# Nanobody designs against a Duganella DUF2249 protein

The target was a DUF2249 domain-containing protein from Duganella, and the sequence used may represent just one domain of it. The site lay mainly on helices, with a strand and loops at its margins, and mixed hydrophobic side chains with charged and polar ones.

Target sequence: MNSALAPGASSRLLDVGGLEPPEPMVRILEALDTLAPPERLRVLIDREPVPLYRILLRNGYQYHSAVTDEQRYQVTIWLADGA

Starting nanobody, 126 residues: QVQLVESGGGLVQAGGSLRLSCAASGNIFRILEAGWYRQTPGSQRELVATILRRVSEDAGNTNYVDSVKGRFTISGDNAKNTVYLQMSSLKPEDTAVYYCNLLVLDEGDRKLEDYWGQGTQVTVSS

A model of the two together, with the target as the first chain:
């Protein structure tokens, strides 16, 4: 069993597909206001949000990015322990 | 366009305090994220502190480099479009040029933009 992903850990889905910039970024940052361990935020987005990654890391978050379907990305975000 | 004015730097003795301010002016809808960075000659700019602004209040998620934890506090005032760095228990190794960085939602063109201040010198003498 992966201790970093304990069974029953909650996640919240945020789909920002189809939105025009800068709305995807704004929505993601607003969702982070209420994100706390052990909850994870799963973001579905049309283009890879490269600028987001450095913002996440420097603000104490971690993320995992994966391509789901052609042309779409899922970015899972959580607050690192001890941040 | 957005302009940043940093203030509050100067010469201070070790153990002293300073408060840096970064005031943003221009066509600003909202500051979404702010940070303070510092740089000494010959080194890369180092992150000092960041704050990710909360939608409903002036508090936010903060992060600090280990060397300043417990001594420095970043805060903001969304109504004044201003971000602060309260520096306490200053050490000679805190001597650097301090830069603010703001991630701003520009009302005029609806773009997210990074802005940098020109820097303010902090010198801590022993």

All structures were computed, and every statement about binding is a prediction from a modelled interface, with nothing measured. Numbering runs sequentially along each chain and follows no antibody scheme. Swaps were always made in the binder, and each design was compared with the template, the leading design at that point.

## CDR2 and the neighbouring loops

The first design carried L52Y, in CDR2, and was predicted to bind more weakly. Binder Leu52 had packed against target Leu32, Asn59 and Tyr61, whereas the tyrosine version could not be placed reliably on the target. The ring may have been too bulky for that space.

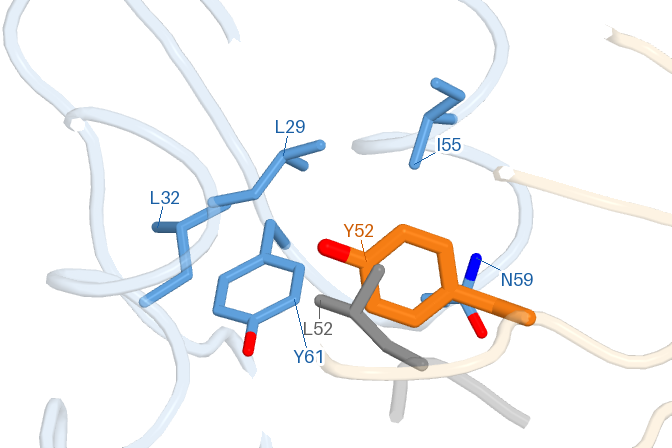
L52Y beside target Leu32, Asn59 and Tyr61, with the old side chain gray, the new one orange and target residues blue. Each close-up shows one of several predicted models, with close polar atoms joined by dashes; the text counts only contacts that most of the models share.

With L52K, computed binding went down, and the model settled on no dependable pose. Lysine is flexible and ends in a charge, plausibly a poor substitute for leucine against a partly hydrophobic surface.

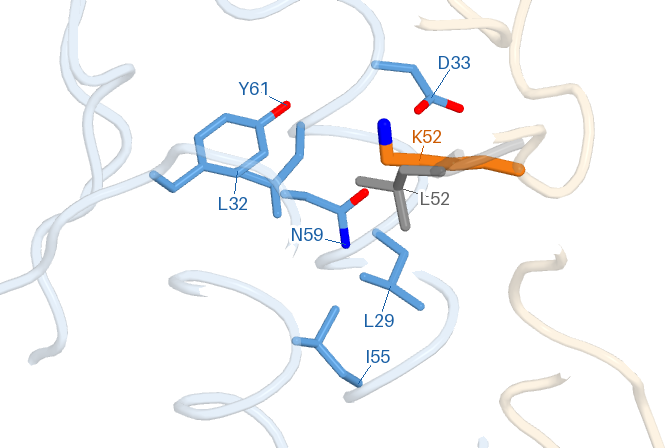
L52K near target Leu32, Asp33, Asn59 and Tyr61.

R54N in CDR2, combined with L103R and R110L in CDR3, gave weaker predicted binding. In the template, binder Arg54 lay against target Asp33, while Leu103 grazed target Ile55 and Arg110 grazed target Pro22. The new complex was too uncertain to interpret, and no single swap could be blamed.

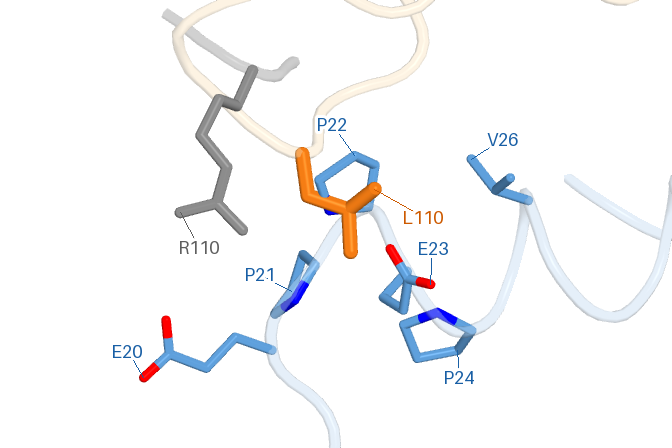
R110L laid onto the earlier pose, near target Pro22 and Glu23.

L52V was predicted to be damaging and left the binding mode unresolved. Valine is hydrophobic too, but it is shorter than leucine and branches nearer the backbone, so it may not have spanned target Leu32, Asn59 and Tyr61.

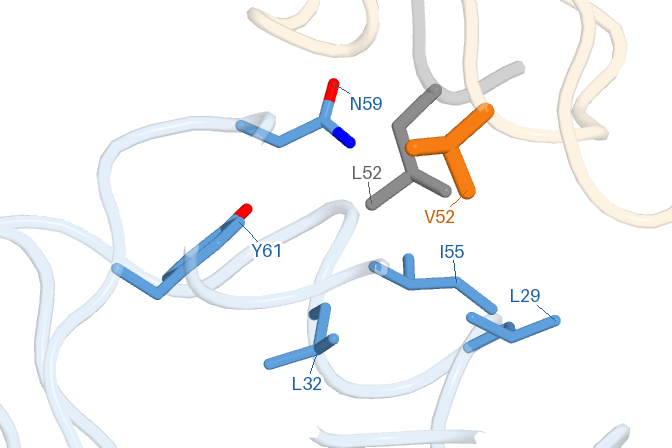
L52V with target Leu32, Asn59 and Tyr61.

A design combining R30Q, L52R and L105Y was less likely to bind, by the model. It removed the charge behind the salt bridge from CDR1 Arg30 to target Glu30, replaced Leu52, and enlarged CDR3 Leu105, which had lightly touched target Pro22 and Val26. No trustworthy pose emerged, and the three effects could not be separated.

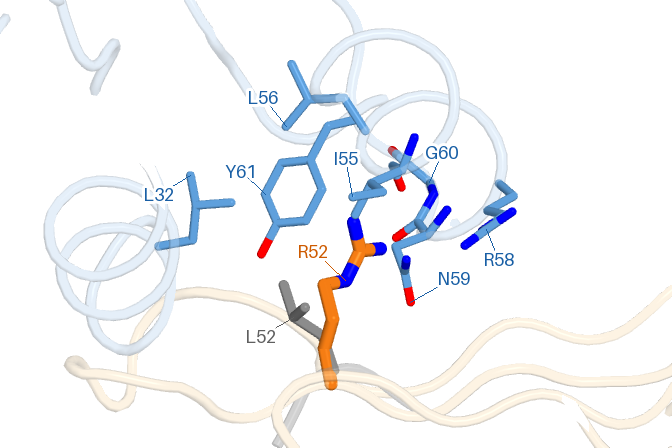
L52R laid onto the earlier pose, near target Leu32, Asn59 and Tyr61.

Computed binding fell when R30H, L32W and R110L were made together, and the docking was ambiguous. Histidine, mostly neutral, would be a poor salt-bridge partner for target Glu30. Tryptophan might have crowded the spot where CDR1 Leu32 rested on target Leu29, and the light contact of Arg110 with target Pro22 was also altered. None of these effects was isolated.

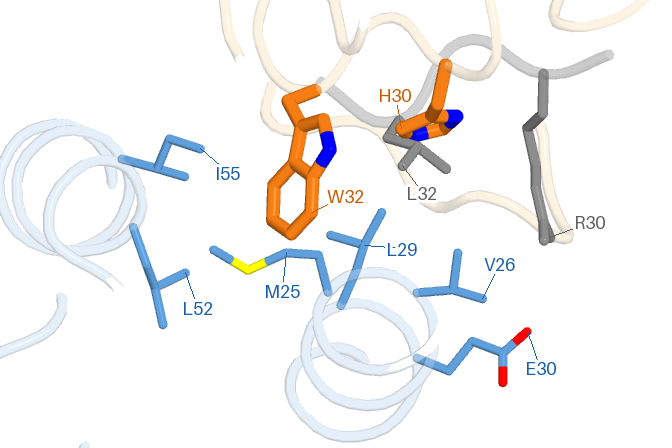
L32W and R30H near target Val26, Leu29 and Glu30.

## Around target Arg54 and Arg58

The design with D114E, in CDR3, was predicted to bind more tightly and became the template. Binder Asp114 had formed a salt bridge with target Arg54, while the glutamate only brushed target Arg58. Its extra methylene offered more reach toward the arginines, but the contacts in this model did not explain the gain.

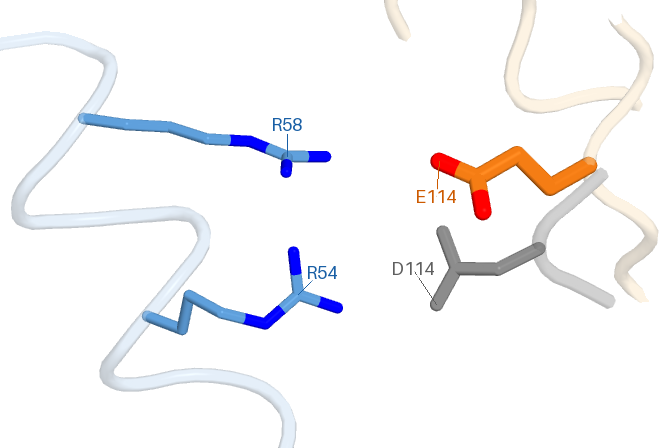
D114E beside target Arg54 and Arg58.

E33V, in CDR1, made predicted binding much stronger and was carried forward. Binder Glu33 had made a salt bridge with target Arg58 and a hydrogen bond to target Asn59. Valine gave up both and packed against target Leu29. Burying a carboxylate means stripping away its water, and those polar bonds may not have repaid the cost beside a hydrophobic patch. In the new template, binder Glu114 formed salt bridges with both target Arg54 and Arg58, so Arg58 still had an acidic partner.

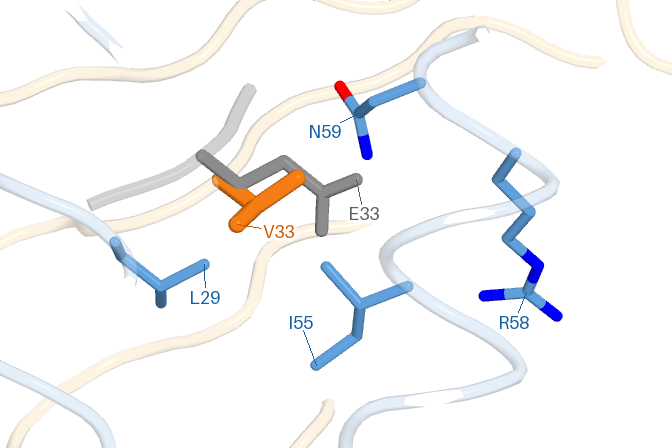
E33V among target Leu29, Ile55, Arg58 and Asn59.

## CDR3 and its surroundings

With K111E, in CDR3, computed binding dropped sharply. Neither the lysine nor the glutamate held a lasting contact with the target, although framework Asn61 lost a hydrogen bond to the backbone of target Asn59. The charge reversal may have acted through loop shape or longer-range electrostatics, but local contacts offered no explanation.

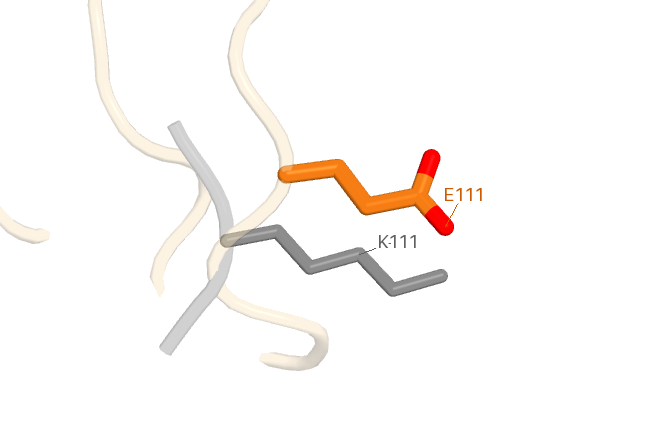
K111E, with no target residue close enough to be drawn.

L103G was predicted to be severely damaging. Binder Leu103 had only skimmed target Leu29 and Ile55, yet the glycine design had no credible pose. Glycine removes the side chain and loosens the backbone, so the leucine may have supported CDR3 more than its light contacts suggested.

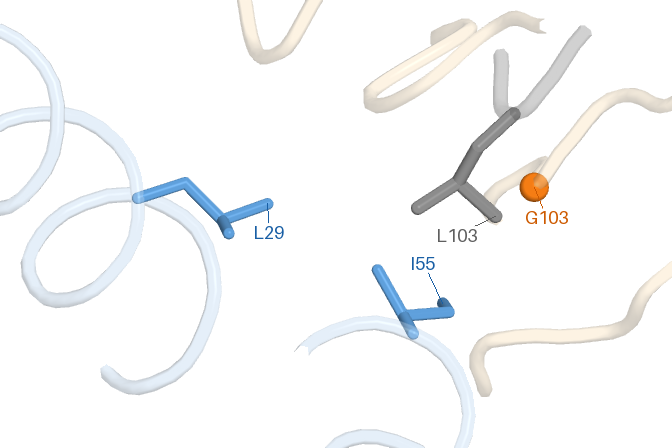
L103G near target Leu29 and Ile55.

Predicted binding was essentially unchanged by R110Y, and the template stayed as it was. Binder Arg110 had made glancing contact with target Pro22 and Glu23. Tyrosine packed against both and hydrogen-bonded to Glu23. Aromatic rings often sit well on proline, but that benefit may have been offset by losing a positive charge near the glutamate.

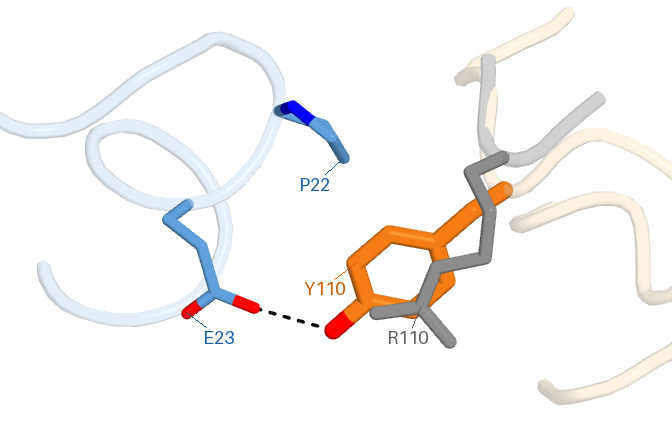
R110Y against target Pro22 and Glu23.

The design with V55P, K111E and E114D was predicted to bind far more weakly. In CDR2, proline just reached target Glu30, where valine had made no consistent contact, and Glu111 again held none. The shorter Asp114 kept the salt bridge to target Arg54 but lost the one to Arg58. Elsewhere, binder Leu103 gained packing on target Ile55, and binder Asn61 again lost its bond to the backbone of target Asn59. K111E alone had caused a large predicted loss, so the other swaps' share was unclear.

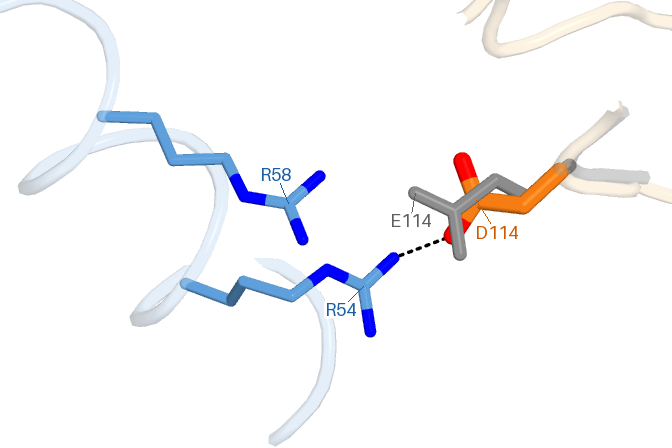
E114D beside target Arg54 and Arg58.

Together, I51Y, R110F and E114Y left the nanobody much less likely to bind, by the model, with no reliable placement. CDR2 Ile51 had been in marginal contact with target Asn59, as had Arg110 with target Pro22 and Glu23. Tyrosine at 114 could not replace the salt bridges to target Arg54 and Arg58, a plausible cost, though any of the new rings could have contributed.

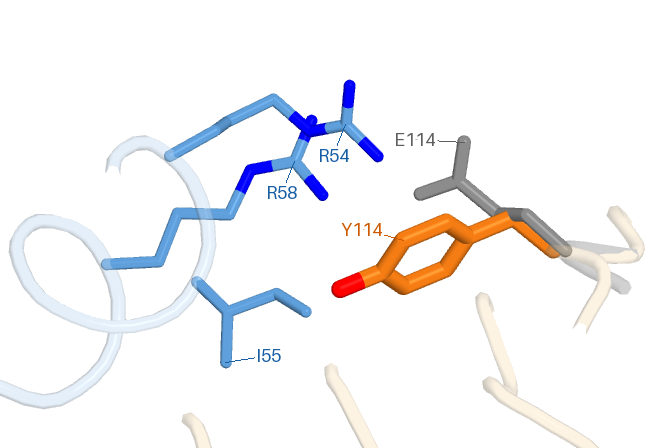
E114Y laid onto the earlier pose, near target Arg54, Ile55 and Arg58.

## The loops facing target Val26, Leu29 and Leu32

Computed binding went down steeply with L32F, I51P and L52V, and no convincing complex was found. The design altered the leucine resting on target Leu29 and shortened the one on target Leu32, Asn59 and Tyr61. Proline at 51, near target Asn59, may also have distorted the start of CDR2. Their individual effects remained unknown.

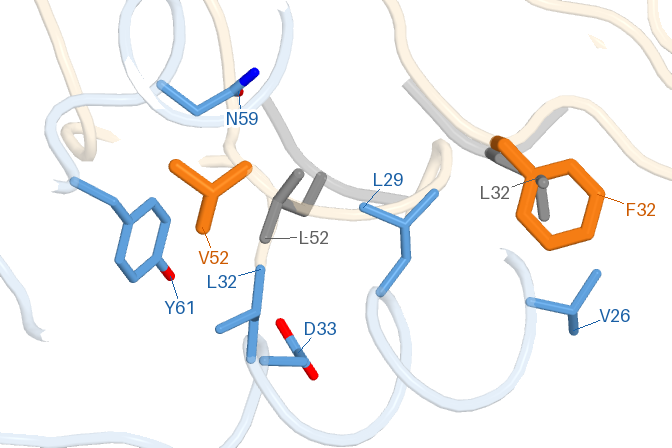
L52V and L32F laid onto the earlier pose, near target Val26, Leu29, Leu32 and Tyr61.

The combination of L32M, V55K and R110Y was predicted to be advantageous, and all three swaps entered the template. Binder Met32 kept the leucine's packing on target Leu29 and extended it to Val26, as suits a longer, flexible hydrophobic chain. Lys55 lightly touched target Glu30, an opposite charge, where valine had held no contact. Tyr110 turned arginine's faint contacts into packing on target Pro22 and a hydrogen bond to Glu23. Since R110Y alone had been neutral, the gain probably involved the other swaps or the combination.

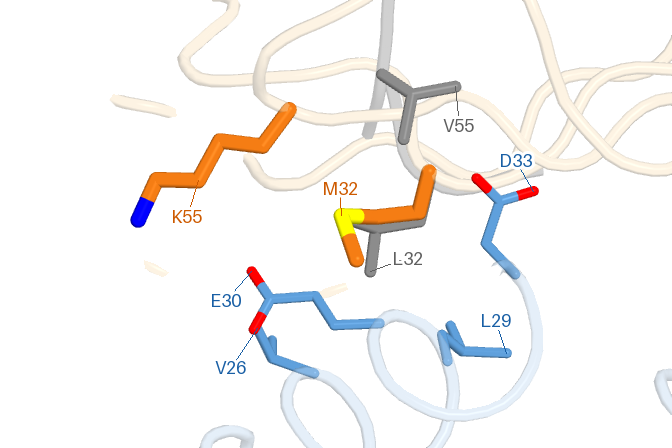
L32M and V55K near target Val26, Leu29, Glu30 and Asp33.

Predicted binding was weaker with L105H. Binder Leu105 had packed on target Val26, but histidine lay against Pro22 instead, and binder Tyr110 lost both its packing on Pro22 and its hydrogen bond to target Glu23. The ring seemed to compete with Tyr110 for the same surface.

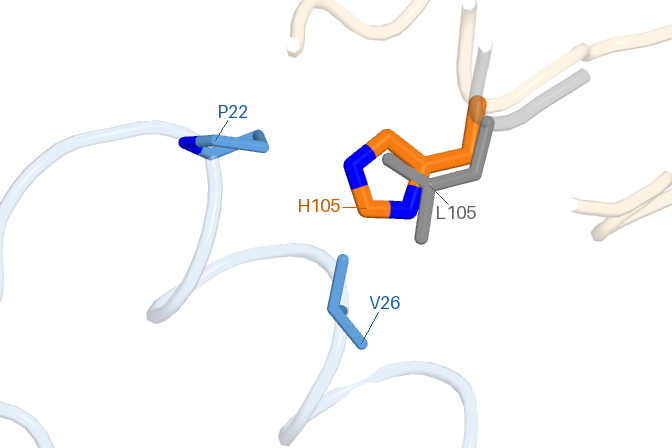
L105H with target Pro22 and Val26.

L52V, now made on this template, again sent computed binding down. This time the contacts could be read: valine packed on target Asp33 and Asn59 and no longer on Leu32 or Tyr61. That supported the idea that it was too short to reach the hydrophobic partners.

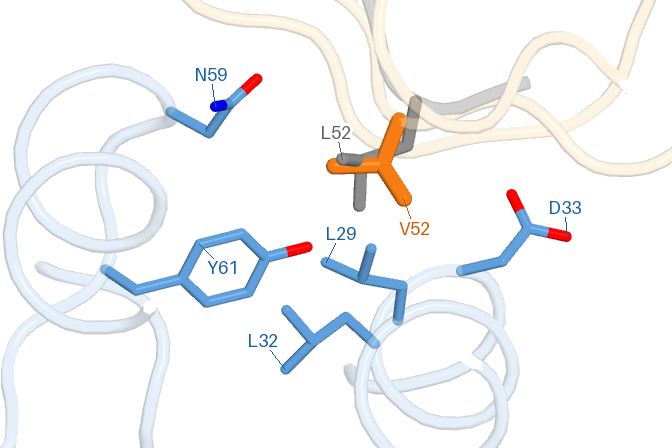
L52V near target Leu32, Asp33, Asn59 and Tyr61.

The L105Y design was predicted to bind much more weakly. Tyrosine left target Val26 for Pro22 and Met25, while binder Val33 lost its packing on target Leu29 and Tyr110 lost its hydrogen bond to target Glu23. As with histidine, a ring here appeared to gain contacts at the expense of others.

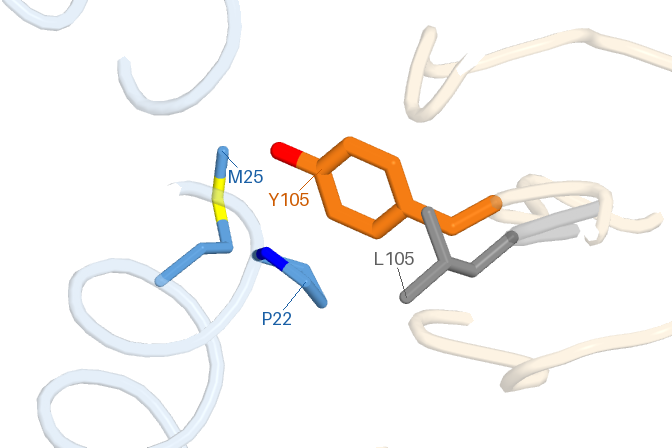
L105Y near target Pro22 and Met25, with the old binder laid onto the new pose.

L52S was predicted to be highly damaging, and the pose became uncertain. Small, polar serine presumably could not replace leucine's packing against target Leu32, Asn59 and Tyr61.

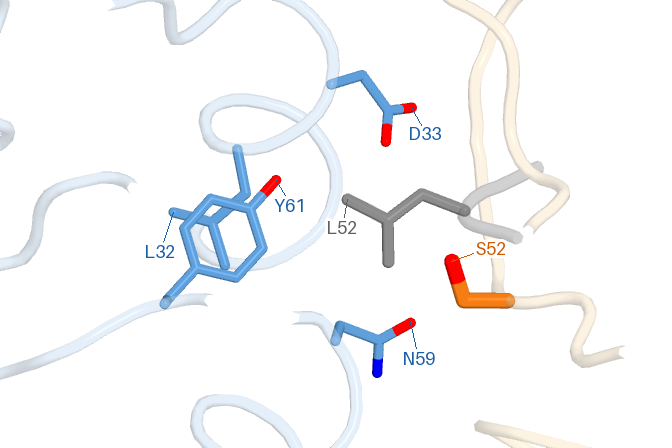
L52S near target Leu32, Asn59 and Tyr61.

## The whole interface

The best design overall carried L32M, E33V, V55K, R110Y and D114E. Its predicted binding was far stronger than that of the starting nanobody, although the modelled interface was only moderately confident.

Final sequence: QVQLVESGGGLVQAGGSLRLSCAASGNIFRIMVAGWYRQTPGSQRELVATILRRKSEDAGNTNYVDSVKGRFTISGDNAKNTVYLQMSSLKPEDTAVYYCNLLVLDEGDYKLEEYWGQGTQVTVSS

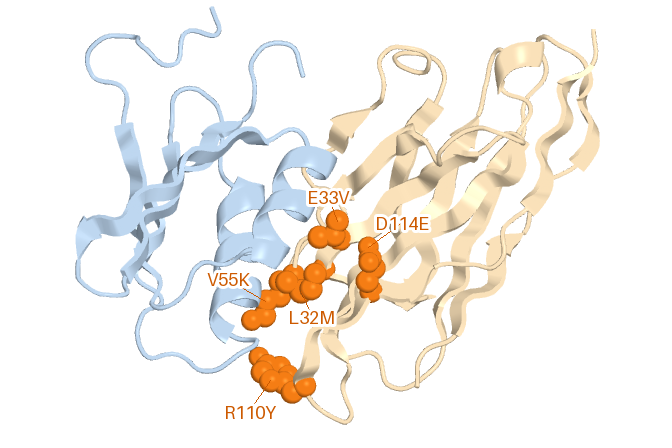
The final complex, with the target pale blue, the binder pale orange and side chains that differ from the start as orange spheres.

The predictions favored non-aromatic hydrophobic side chains over target Val26, Leu29 and Leu32. Valine at binder position 33 gave the largest single gain, methionine fitted at 32 as part of a combination, and leucine was preferred at 52, 103 and 105. Binder Leu112 covered target Pro22 and Met25, beside a tolerated tyrosine at 110.

Around that patch, the favored design paired opposite charges: binder Glu114 with target Arg54 and Arg58, binder Arg30 with target Glu30, and binder Arg54 with target Asp33. Binder Tyr37, Thr50, Asn61, Asn63 and Lys69 added hydrogen bonds around target Arg58, Asn59, Tyr61 and Ala83, but were never varied.

The predictions argued against a glutamate at binder position 33 or 111, glycine at 103, rings at 105, and every replacement tried for Leu52, whether larger, smaller or charged.